The target, a DUF7684 family protein from Undibacterium, posed a mixed chemical problem. Its site placed clusters of acidic side chains beside aromatic and aliphatic patches, so a binder had to accommodate charge and cover nonpolar surface at once. The starting design was a 63-residue minibinder that met the site with two helices. All structures and binding effects described here were predicted from computer models, not measured.

Target sequence: MKMTVRYLCINPNADLPKLAPSPPFKVIVLADHAVTPEWQDKVSNHLVDAGCLYMMAWGVDCSAWDDALDWANIMKFIGEEIPEDKFLITTWHDDETVDEVLYFCKFIAKHPTVDLNSVLIFHISQQDVSEDLLARYETLSSEAG

Starting binder sequence: RSAEARQKFKKLKKLRKELLIEVDRERPAKAPTLTEEEQKEFEEAEKQIFQMMRNAIRAYASQ

Each mutant carried two mutations and was compared with the parent sequence, the best design up to that point, so neither mutation could be credited alone. Mutated positions are the binder's, and the partners they contacted are the target's.

The first mutant combined Lys10Ile and Leu20Trp in helix 1. Lys10 had formed salt bridges with target Asp66 and Asp67, hydrogen-bonded to Ser63 and rested against Trp92, while Leu20 only grazed the target. The mutant's predicted grip was looser than before. Ile10 kept only the Trp92 contact, and Trp20 lay against Lys110. Removing a positive charge from the acidic cluster was the likely cost.

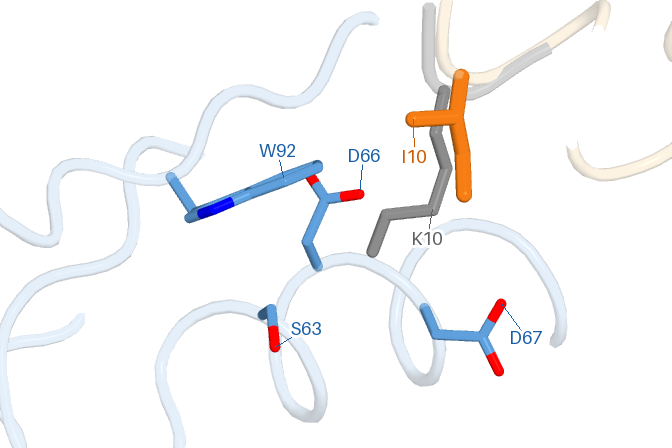
Lys10Ile near target Ser63, Asp66, Asp67 and Trp92, with the old side chain gray, the new one orange and target residues blue. Each close-up shows one of several predicted models, with close polar atoms joined by dashes; the text follows the consensus of the predictions, so the two can differ.

Arg1Trp and Ile21Val changed a terminal residue with no steady partner and a helix 1 residue lying on target Phe104 and Ile108. Predicted affinity decreased sharply. Trp1 reached Trp71 and Ile74, but the shorter Val21 lost Ile108. The binder's Arg6 and Glu46 also lost salt bridges, so the damage may have been distributed.

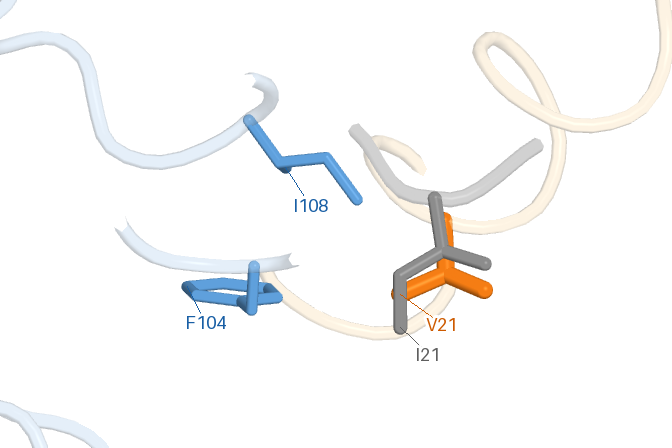
Ile21Val beside target Phe104 and Ile108.

Arg54Trp and Ile57Leu altered helix 2. Arg54 had paired with target Glu81 and Glu84 and hydrogen-bonded to the Ile82 backbone; Ile57 had touched Ile74 and Phe87. Computed affinity worsened. Leu57 kept its contacts and added Ile82, whereas Trp54 offered only packing, probably a poor exchange for charge pairing on this acidic loop.

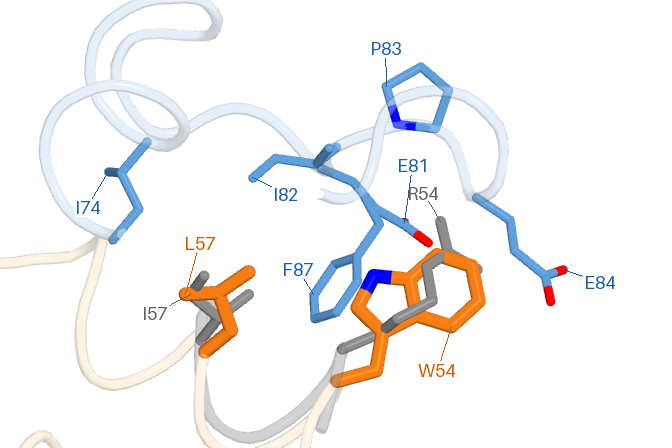
Arg54Trp and Ile57Leu among target Ile74, Glu81, Ile82, Glu84 and Phe87.

Lys14Arg and Pro28Asn replaced two helix 1 residues: Lys14 had just brushed target Trp92, and Pro28 had no steady contact. The modelled grip was tighter, and this mutant became the parent sequence. Arg14 lay against Trp92, hydrogen-bonded to its backbone and formed a salt bridge with Asp94. Asn28 hydrogen-bonded to Tyr103 and the Ser142 backbone. Arginine's reach and asparagine's amide plausibly outweighed losses elsewhere, including the contact between binder Ile21 and target Ile108.

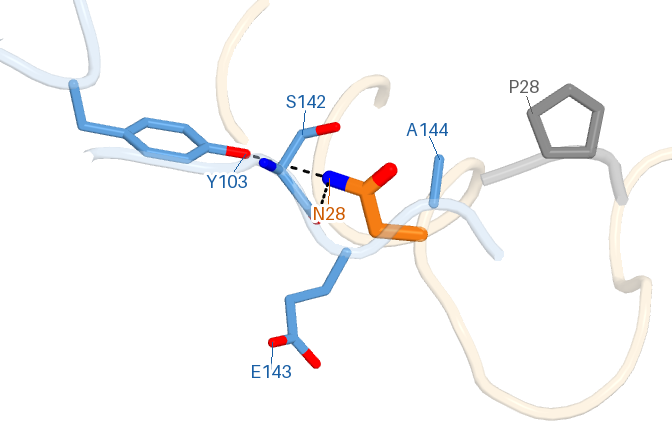
Pro28Asn near target Tyr103, Ser142 and Ala144, with the old binder laid onto the new pose.

Ile21Val was next paired with Ala61Tyr. Ile21 now touched only target Phe104, and Ala61, near the end of helix 2, touched Ile74. Predicted affinity decreased. Val21 kept Phe104, and Tyr61 added packing and a backbone hydrogen bond at Glu80, although binder Tyr60 lost its hydrogen bond to Trp71. The contacts did not clearly explain the result.

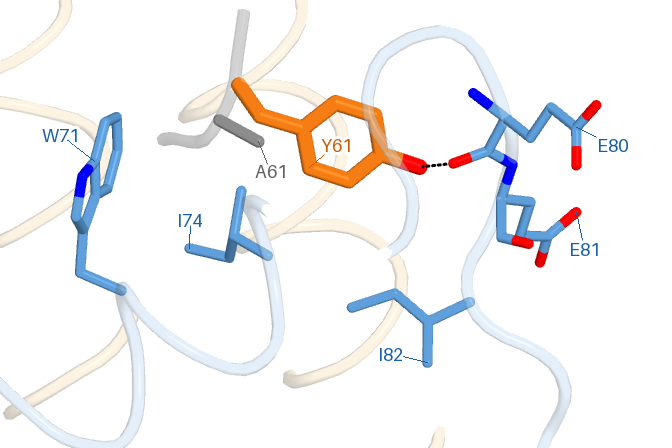
Ala61Tyr near target Trp71, Ile74 and Glu80.

Asp24His and Met53Leu changed one residue in each helix. Asp24 had hydrogen-bonded to target Tyr103 and touched Ile108, while Met53 had scarcely reached Phe87. Computed affinity improved, and both mutations joined the parent sequence. His24 preserved the aspartate's contacts and added Phe107, and Leu53 settled against Phe87 and Ile89. A ring able to hydrogen-bond probably suited the aromatic patch better than a carboxylate, and leucine may have filled its nonpolar niche more fully.

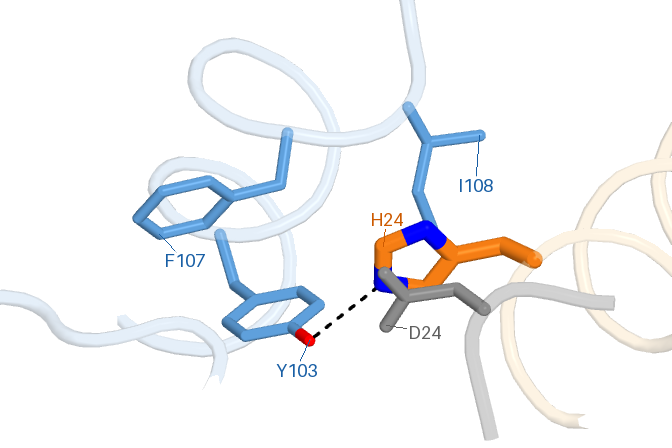
Asp24His beside target Tyr103, Phe107 and Ile108.

Lys13Ile and Lys17Met removed two charges from the middle of helix 1. Lys13 had bridged target Asp66 and Asp70 and hydrogen-bonded to Thr90. Lys17 had lain along Thr91, His93 and Phe104, bonding to Glu96 and the Trp92 backbone. The predicted grip was far looser, and no reliable binding pose emerged. Neither nonpolar replacement could supply those polar bonds, which likely anchored the helix.

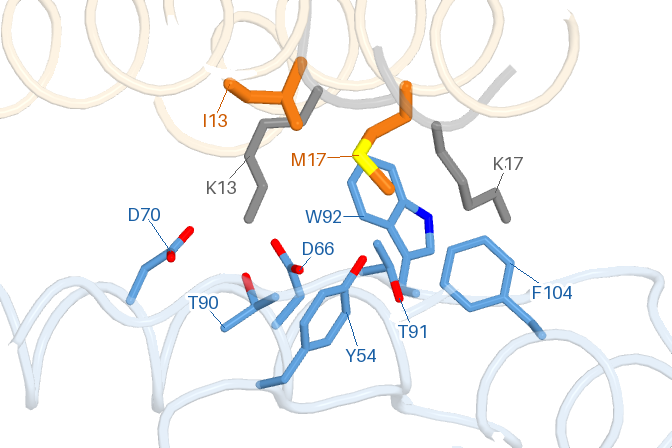
Lys13Ile and Lys17Met near target Asp66, Asp70, Thr90, Trp92 and Phe104, with the mutant laid onto the earlier pose.

Arg14Phe and Ile57Gln replaced the arginine spanning target Trp92 and Asp94 and the isoleucine covering Ile74 and Phe87. Predicted affinity decreased steeply. Phe14 retained Trp92 without the salt bridge, and Gln57 gave up Ile74 while hydrogen-bonding to the Glu80 and Ile82 backbones. Lost charge pairing and a polar group on a nonpolar patch could both have contributed.

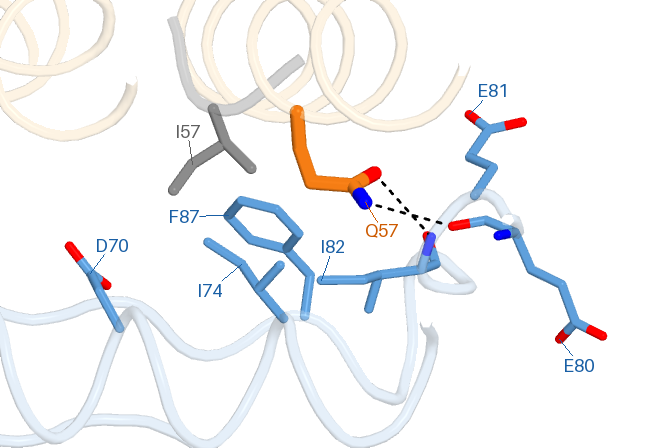
Ile57Gln among target Ile74, Glu80, Ile82 and Phe87.

Arg6Tyr and Arg58Tyr exchanged arginines that had formed salt bridges with target Asp67 and Glu81, respectively. Computed affinity worsened. Tyr6 hydrogen-bonded to Asp67, while Tyr58 lay against Glu81 and bonded to the Ile82 backbone. Neutral contacts apparently did not make up for the ion pairs.

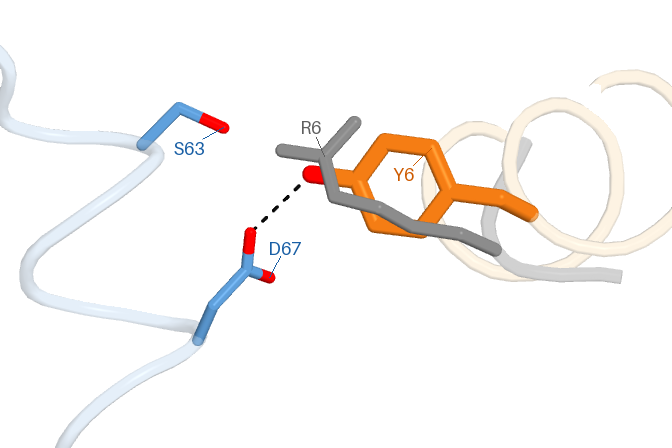
Arg6Tyr near target Ser63 and Asp67.

Lys10Glu reversed the charge facing target Asp66 and Asp67, and the accompanying Arg16Leu replaced a residue that only skimmed Tyr54 and Ile89. The modelled grip was much looser. Glu10 hydrogen-bonded to Trp71 but sat near the like-charged Asp67, and Leu16 had no steady partner. The binder shifted, bringing its Lys17 to Asp66 and Asp70, consistent with repulsion displacing helix 1.

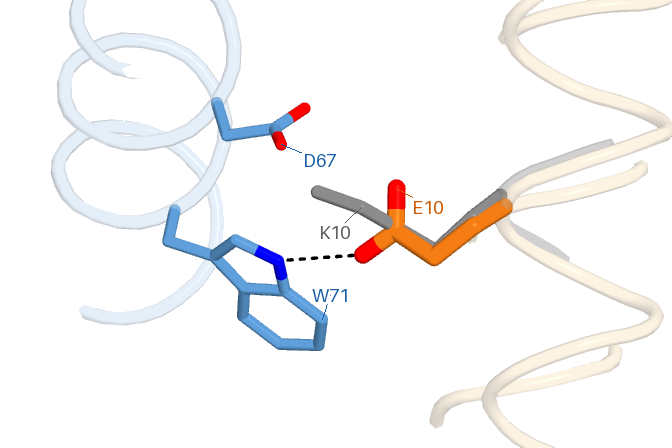
Lys10Glu near target Asp67 and Trp71, with the old binder laid onto the new pose.

Arg14Asn and Lys17Tyr substituted the two residues that flanked target Trp92 and paired with Asp94 and Glu96. Predicted affinity decreased greatly, and the model could not place the binder with confidence. Both replacements could hydrogen-bond, which suggested that polarity without positive charge was insufficient here.

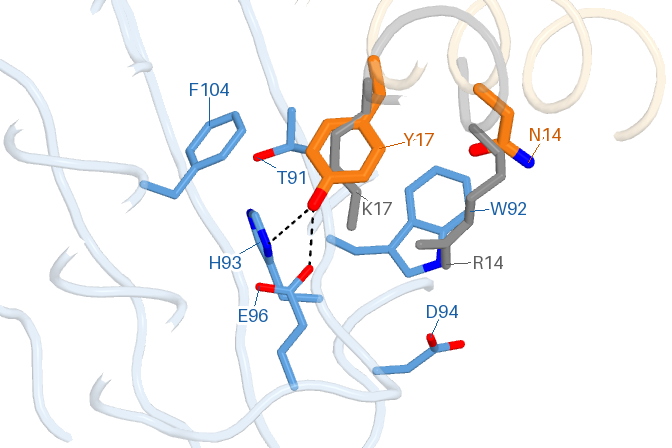
Arg14Asn and Lys17Tyr near target Trp92, Asp94, Glu96 and Phe104.

Arg6Lys kept the charge opposite target Asp67, while Phe50Met replaced a helix 2 ring nestled among Glu84, Phe87, Ile89 and Pro112. Computed affinity worsened. Lys6 maintained the salt bridge, but Met50 touched only Lys110 and Pro112. The flexible chain probably covered this patch less well than the ring.

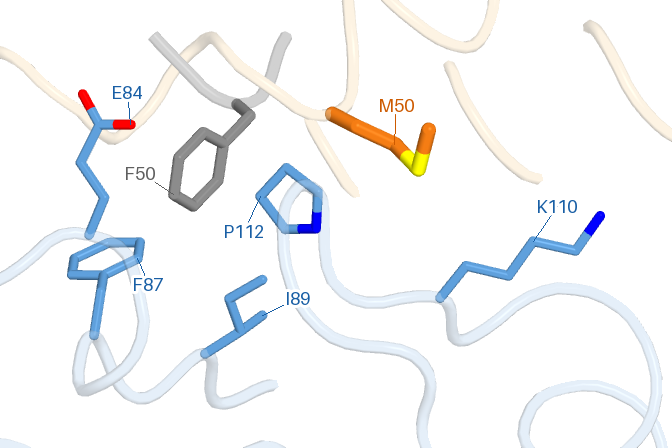
Phe50Met among target Glu84, Phe87, Ile89, Lys110 and Pro112.

Lys13Arg and Ile57Leu were conservative exchanges, at the lysine held by target Asp66, Asp70 and Thr90 and the isoleucine on Ile74 and Phe87. The predicted grip was far looser, with no dependable pose. An earlier Leu57 mutant had still docked, so suspicion fell on the bulkier head of Arg13.

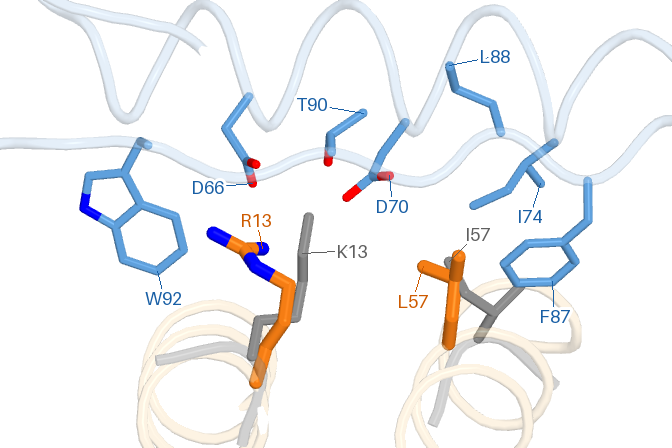
Lys13Arg and Ile57Leu near target Asp66, Asp70, Ile74, Phe87 and Thr90, with the mutant laid onto the earlier pose.

Lys13Arg was then combined with Phe9Arg, which replaced a helix 1 ring resting on target Asp70. Predicted affinity decreased markedly. Arg9 found no steady partner. Arg13 paired with Asp66, Asp67 and Asp70 but lost Thr90 and Trp92, and binder Arg6 lost its bridge to Asp67. Position 13 therefore seemed to need lysine's fit as well as its charge.

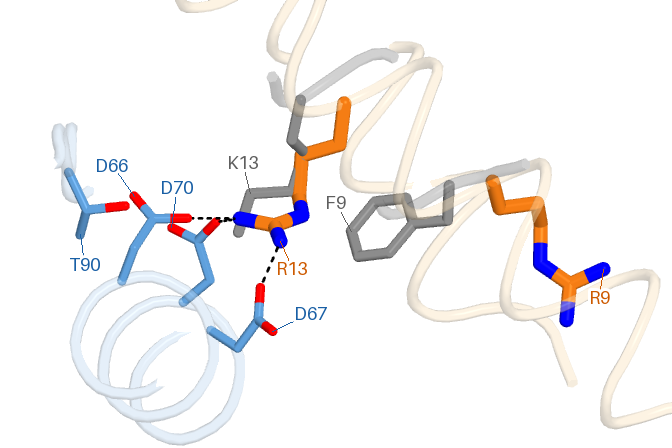
Phe9Arg and Lys13Arg near target Asp66, Asp67, Asp70 and Thr90, with the old binder laid onto the new pose.

Arg6Tyr and Arg14Gln neutralized the binder's partners for target Asp67 and Asp94. Computed affinity worsened substantially. Tyr6 hydrogen-bonded to Asp67 and Asp70, and Gln14 kept only its packing with Trp92. As with the other uncharged residues at position 14, losing the Asp94 salt bridge was a likely factor.

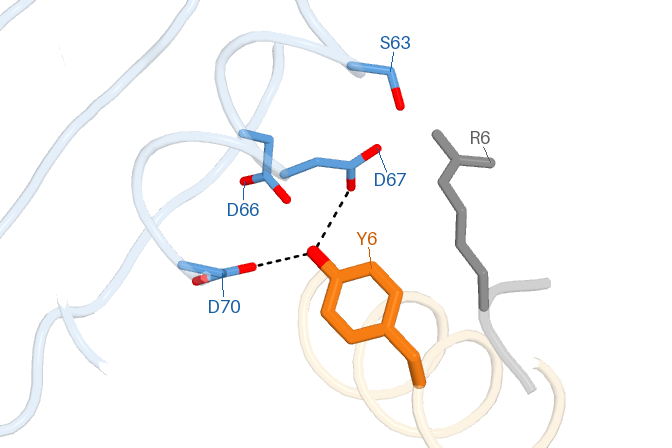
Arg6Tyr near target Ser63, Asp66, Asp67 and Asp70.

Lys10Pro and His24Trp changed the lysine engaging target Ser63, Asp66 and Asp67 and the histidine against Tyr103, Phe107 and Ile108. The modelled grip was much looser, and no credible pose was found. Proline removed the charge and may have distorted helix 1, enough to obscure any effect of the larger ring.

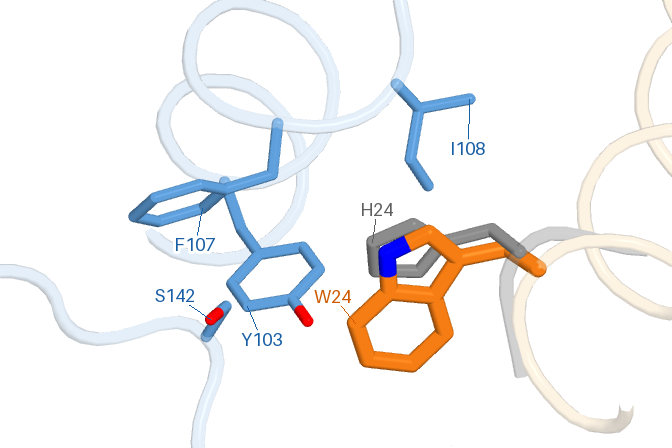
His24Trp near target Tyr103, Phe107, Ile108 and Ser142, with the mutant laid onto the earlier pose.

The best design overall carried Lys14Arg, Asp24His, Pro28Asn and Met53Leu. Its interface was modelled with confidence, and its predicted binding was far stronger than that of the starting design.

Final binder sequence: RSAEARQKFKKLKRLRKELLIEVHRERNAKAPTLTEEEQKEFEEAEKQIFQMLRNAIRAYASQ

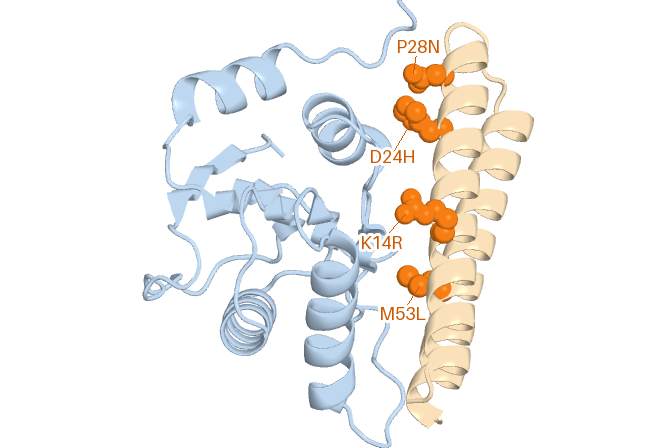
The final complex, with the target pale blue, the binder pale orange and side chains differing from the start as orange spheres.

The predictions favored a line of positive side chains on binder helix 1: Arg6, Lys10 and Lys13 facing target Asp66, Asp67 and Asp70, and Arg14 and Lys17 reaching past Trp92 to Asp94 and Glu96. Further along, they favored Ile21 on Phe104, a hydrogen-bonding ring such as His24 against Tyr103 and Phe107, and a small amide, Asn28, near Ser142. On helix 2, they favored aromatic Phe50 and aliphatic Leu53 and Ile57 around target Phe87, bordered by Arg54 and Arg58 at the acidic loop containing Glu81. Although no mutation was assessed alone, the predictions argued against neutralizing or reversing these charges, replacing Lys13 even with arginine, putting proline in the middle of helix 1, and making the nonpolar contacts smaller or more polar.